A nanobody against a HEAT repeat protein

The target was a HEAT repeat domain-containing protein from Micromonosporaceae, and the sequence used may represent just one domain. Its binding site spanned several helices and adjoining loops, with small hydrophobic patches among mostly acidic charged residues. All structures here were computed, and every statement about binding is a prediction drawn from a modeled interface, with nothing measured.

Target sequence: MGGIDDELGRFDWSRIQTYQGYAEILPHAVRGLVAAPDTKEAVRLGKWIERILLSVAGPCEGCTPVATVLVATLPEMTPAGRSVALDLLSLIGAAEITGPAHEQIGAVDVAEIRQAVAGGFRHYVAVLQTESSSEADLYSCIDLMDILAFDDPSLTATATAALKGIRTGGRNPSLAVAIENALDDLTKPSSNS

Starting nanobody: EVQLVESGGGLVQPGGSLRLSCAASGFTFSFRNMSWVRQAPGKGLEWIGRISRLGRTYYNPSLKSLVTISRDNSKNTLYLQMNSLRAEDTATYYCATQYFYSSDIDAFEYWGQGTTVTVSS

Predicted structure:
């Protein structure tokens, strides 16, 4: 087993519940995403993983193990795979339980899901500090700063510094707006109090 | 099948207000960033703004005082409120989405058919 196979081997996918049954197909989809040769294939796989993991009712049991593997394998992903993985991680990290309890799929713990996503915090910060990062990666990581620092105030100082350091010259003006909105959320008292 | 269906367009006098709706289906609406885009007759596409899956709004700076974007995830509906309309706001208005965020309108994956707003006295 190599790097991704070691990470996938940490979980018994036959016992993890998802919106599409047990999670046996997820290792195949995640492995494909890590090695995705282009944006079209990465997006196809990302949409599939999303449909397995998430619905309007919220996340399923599969979210924590998938987030854990995606975070651990970010360094070895192709550029296309990584961009889609960052977007998936922002979506998984933002997920809330909104449906009735009897519709939950397996054991679902939103705090545990966010902790798994937060395992990549240093990677997300590094993306924001890298001048060659794509706009898609920057937006995903700006959202991740907002999601994770809002959930865990101990991250606020580092997230704020990373957001302020983003180079915006020559980029779409909406990037500056995204940065300002995230900074505003991090500098205000919690709206969920 | 992904569908985005705009409604609420029509004729309005200068200084008037109008609320456009975009009904979404075929994907999980609450997971997607959504955008409004417009195209005036004979002109190119102009991005109006975006509302993120977290509910955060981002506006074209030239339009920020004229528009408000909102969403209702329970109804799978995106809204565009427009106020103080001028003749130059005459356009076809589209809602649009893409898998992950890009400010490049050419990267938008799914578009509605559009709803026409005519601002004329």

Residues are numbered sequentially along each chain, without an antibody numbering scheme. Each candidate was made from the best design so far, called the template, and compared with it.

T28V/Y58F left predicted binding about the same. In CDR1, Val28 rested against target Val56, which threonine had only grazed. In CDR2, the ring at position 58 lost its hydroxyl and shifted from target Val177 to Ala178, while binder Tyr99 lost contact with target Val84. These small hydrophobic trades may have balanced out, and the starting design remained the template.

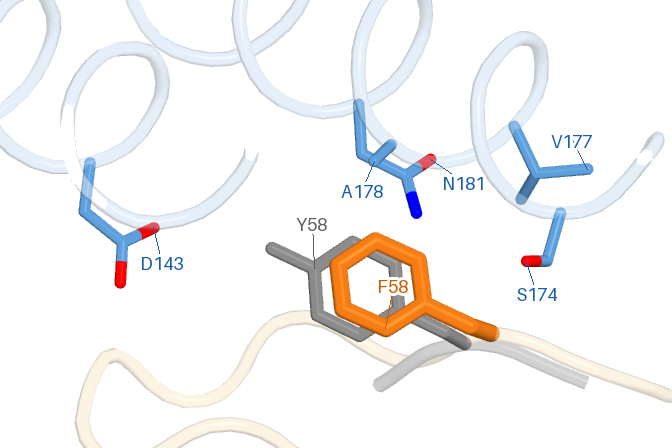
Y58F near target Val177 and Ala178, with the old side chain gray, the new one orange and target residues blue. Dashes in these pictures mark polar contacts in a single prediction; only those that persist from model to model count as bonds in the text.

R53L/T57N was predicted to weaken binding. Arg53 in CDR2 had formed a salt bridge with target Asp87, hydrogen-bonded to Ser90 and leaned on Leu91, while the backbone of binder Thr57 had bonded to target Asn181. The candidate could not be placed reliably on the target. Leucine's lack of a polar group is a plausible cause, although the two changes were not separated.

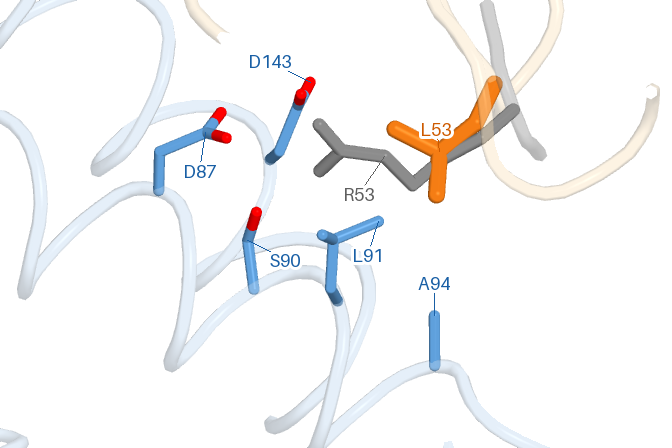
R53L beside target Asp87, Ser90 and Leu91.

R53Y made little difference to predicted binding and was not kept. Tyrosine gave up the salt bridge to target Asp87 but still met Leu91 and hydrogen-bonded to both the side chain and backbone of Ser90. Binder Tyr99 again lost target Val84. The charge at position 53 thus appeared dispensable when another large, hydrogen-bonding side chain took its place.

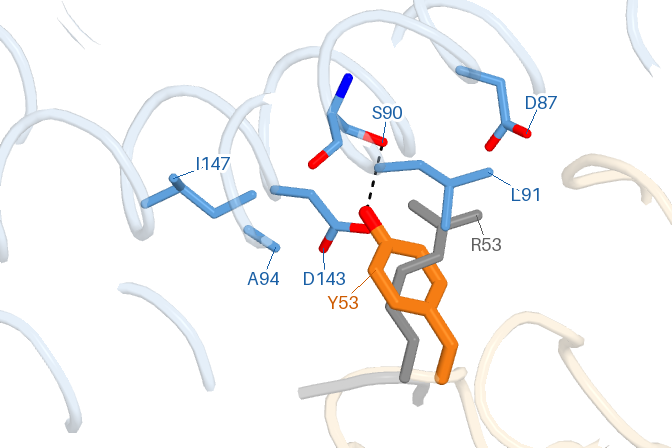
R53Y with target Asp87, Ser90 and Leu91.

R32Q brought a predicted loss. Arg32 in CDR1 had been paired with target Glu50, and neutral glutamine cannot form that salt bridge. No dependable model of the new complex emerged, but this single change suggested that the charge pair mattered.

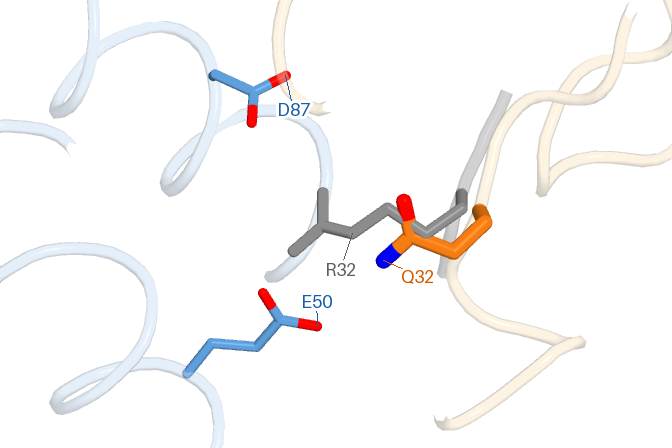
R32Q near target Glu50 and Asp87.

F31Q was also predicted to weaken binding. The CDR1 phenylalanine had lain against target Glu50, Leu54, Ser55 and Leu91, where a loop meets the helices. Glutamine's placement was uncertain, but a polar amide would probably cover the two leucines less well than an aromatic ring.

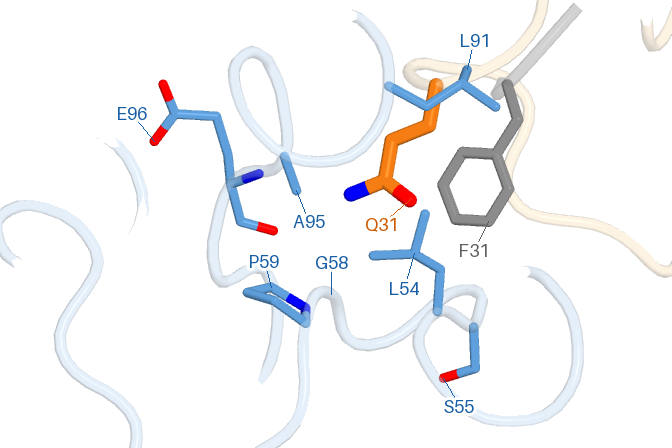
F31Q among target Leu54, Ser55 and Leu91.

For T28Y/Y59W, the result was a predicted loss. Binder Thr28 had only brushed target Val56, and Tyr59 in CDR2 had no lasting partner on the target. Both replacements added bulk, but with no trustworthy bound structure, the contacts did not explain the loss.

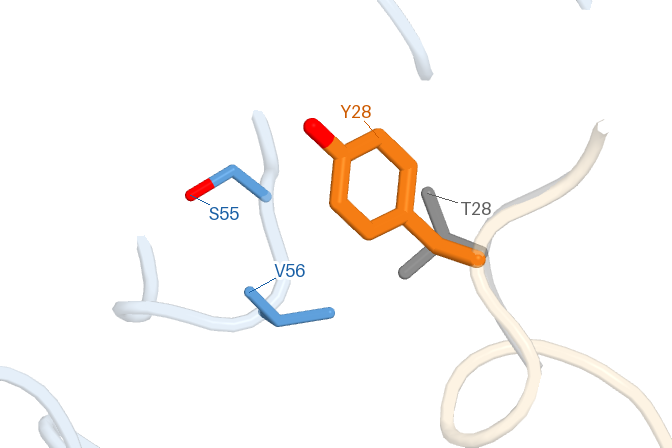
T28Y near target Ser55 and Val56, with the candidate overlaid on the template's pose.

F31M/R32D produced a predicted loss as well, and its binding geometry was unresolved. Methionine removed the ring that had covered target Leu54 and Leu91, while aspartate reversed the charge that had faced target Glu50. Repulsion between the acids was plausible, though either change could have been responsible.

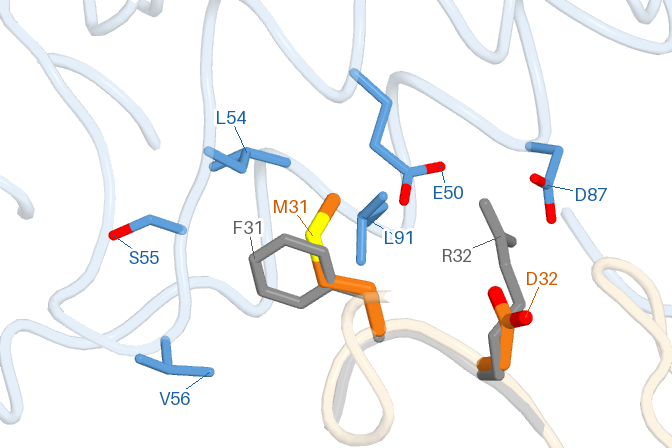
F31M/R32D overlaid on the template's pose, near target Glu50, Leu54 and Leu91.

F100L was predicted to strengthen binding. In CDR3, phenylalanine had touched target Thr39, Val43, Val84 and Ala136. Leucine kept the latter two and exchanged the others for target Ser83 and Asp87. Its smaller, branched side chain may have fitted this helical surface better than a flat ring. The candidate became the template.

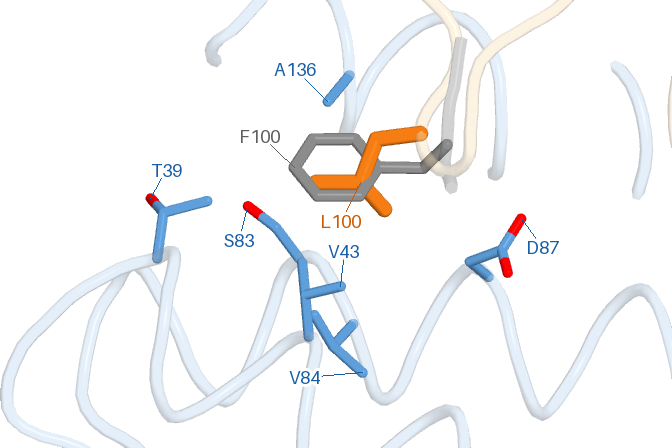
F100L among target Thr39, Val43, Ser83, Val84, Asp87 and Ala136.

R32M/Y99F caused a large predicted loss. Methionine removed the charge paired with target Glu50, and phenylalanine removed the hydroxyl from a CDR3 ring that had rested on target Val43, Lys47 and Val84. The complex could not be modeled with confidence. The earlier R32Q result implicated the missing salt bridge, but the hydroxyl's share remained unknown.

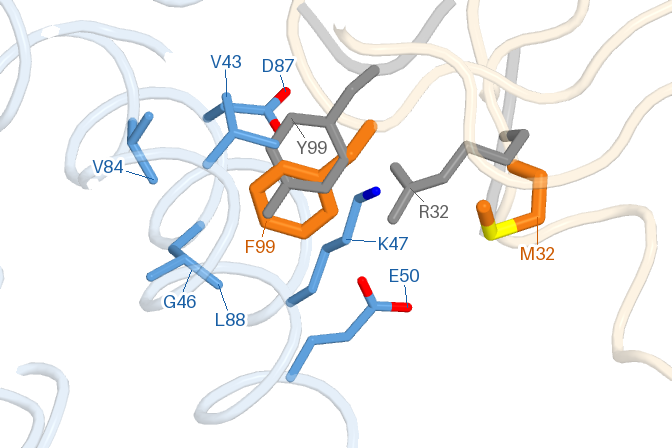
R32M/Y99F with target Val43, Lys47, Glu50 and Val84.

With Y58L/Y101V, predicted binding was essentially unchanged, so the template stayed. Binder position 58 moved from target Ala178 and Asn181 to Tyr139, Asn172 and Ser174. In CDR3, Val101 still touched target Tyr139 but lacked tyrosine's contacts with Ser140 and Asp143, including a hydrogen bond to the latter. Binder Arg53 gained a hydrogen bond to the backbone of target Asp87. Either the lost contacts mattered little or the new ones compensated.

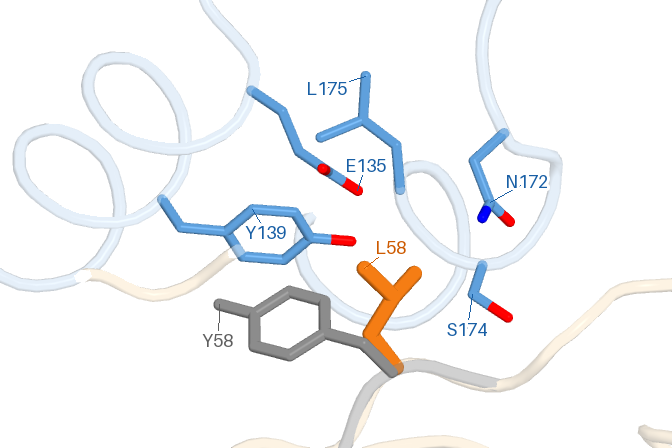
Y58L near target Tyr139, Asn172 and Ser174, with the template overlaid on the candidate's pose.

R32N/Y58Q was predicted to weaken binding. Binder Asn32 made no persistent contact where arginine had paired with target Glu50. Binder Gln58 lay against target Tyr139 and Ala178, and Arg56 in CDR2 gained a salt bridge to target Asp143. That new pair apparently did not make up for the one lost, although the change at position 58 may also have contributed.

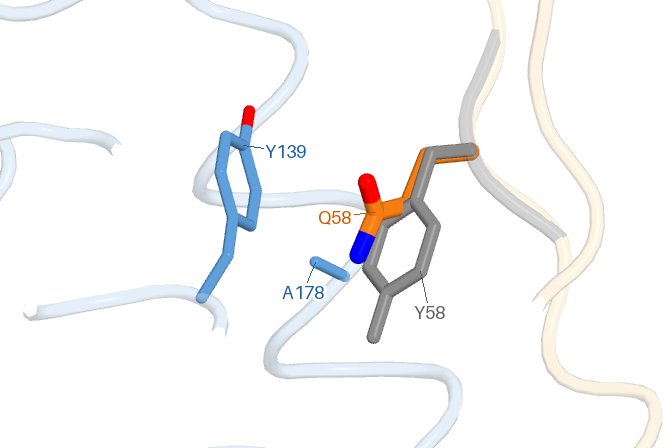
Y58Q near target Tyr139 and Ala178, with the template overlaid on the candidate's pose.

L54N/Y101W gave a large predicted gain. Leu54 in CDR2 had contacted target Ala94 and Ile147, whereas asparagine scarcely reached target Asp143. Binder Trp101 stayed against target Tyr139 and gave up Ser140 and Asp143. Elsewhere, binder Arg53 added a hydrogen bond to the backbone of target Asp87, and binder Tyr58 met target Val177. The broader indole ring may have covered target Tyr139 better, or a polar residue at position 54 may have suited its acidic surroundings. The contacts did not account for the size of the gain, and both changes entered the template.

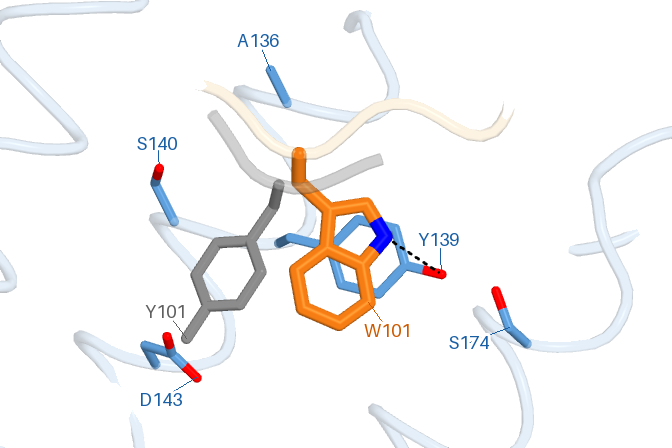
Y101W beside target Tyr139, Ser140 and Asp143.

N54K/T57L yielded a further predicted gain and became the template. Binder Lys54 formed a salt bridge with target Asp146, where asparagine had made almost no contact. Leu57, like the threonine it replaced, only skimmed target Val177, and binder Leu100 picked up target Val43. A long, positive side chain reaching the acidic patch was the likelier explanation, though lysine was not tested alone.

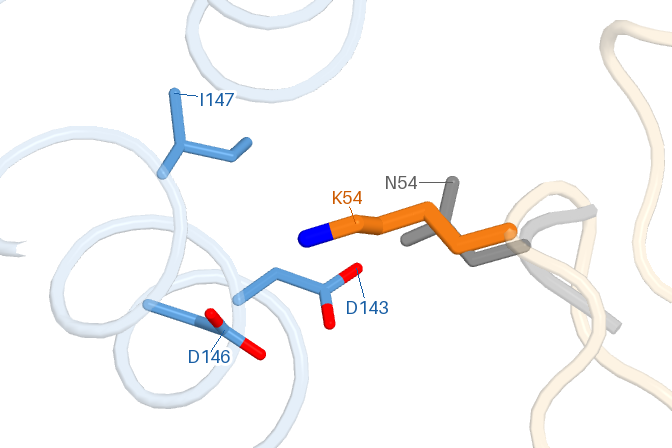
N54K near target Asp143, Asp146 and Ile147.

Y99M had no appreciable effect on predicted binding and was not carried forward. Methionine covered the same target residues as tyrosine: Val43, Gly46, Lys47 and Val84. Binder Arg56 lost its salt bridge to target Asp146, and binder Leu100 drew away from target Asp87. A flexible hydrophobic chain seemed able to stand in for the ring.

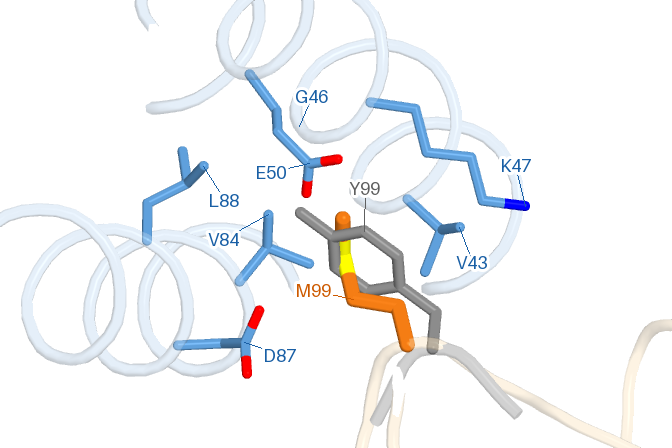
Y99M among target Val43, Gly46, Lys47 and Val84.

R53G/Y99P was predicted to weaken binding greatly, and no reliable bound arrangement was found. Glycine removed the side chain that had engaged target Asp87, Ser90 and Leu91. Proline was probably too short to cover the patch around target Val43 and Val84. Both residues can also alter a loop's shape, and their effects could not be separated.

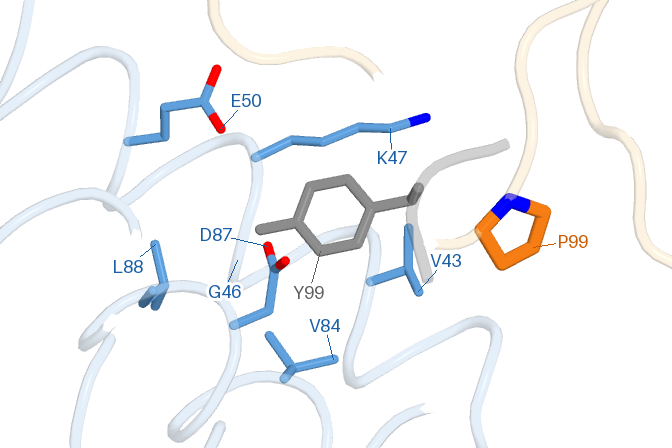
Y99P near target Val43, Lys47 and Val84, with the candidate overlaid on the template's pose.

The best design overall was the N54K/T57L candidate, which differed from the start by L54K/T57L/F100L/Y101W. Its interface was modeled with confidence, and it showed a large predicted gain over the starting nanobody.

Final sequence: EVQLVESGGGLVQPGGSLRLSCAASGFTFSFRNMSWVRQAPGKGLEWIGRISRKGRLYYNPSLKSLVTISRDNSKNTLYLQMNSLRAEDTATYYCATQYLWSSDIDAFEYWGQGTTVTVSS

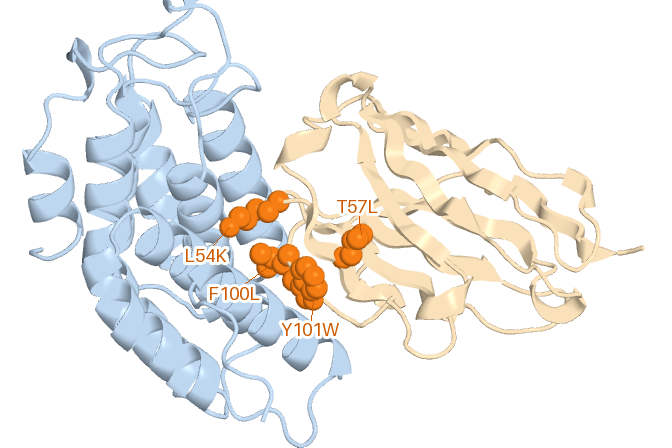
The final complex, with the target pale blue, the binder pale orange and the side chains changed by L54K/T57L/F100L/Y101W as orange spheres.

Taken together, the predictions favored a binder that met the target's acids with positive side chains: Arg32 against target Glu50, Lys54 against target Asp146, and Arg56 against target Asp146 and Asp185. Position 53 suited a large hydrogen-bonding residue, arginine or tyrosine, beside target Ser90 and Leu91. Binder Glu109 paired with target Lys47, and binder Ser103 bonded to target Glu135 and Asn172, although these two positions, like Arg56, were never varied.

Among the hydrophobic contacts, the predictions favored Phe31 over the target's Leu54 and Leu91, tyrosine or methionine at position 99, and leucine in preference to phenylalanine at 100. Trp101 against target Tyr139 belonged to the best design, though its own contribution was not isolated, and position 58 appeared to accept several hydrophobic residues. The changes most clearly disfavored were removing the charge of Arg32 and putting polar glutamine at 31. Paired changes also argued, less directly, against leucine or glycine at 53, proline at 99, and added bulk at 28 and 59 together.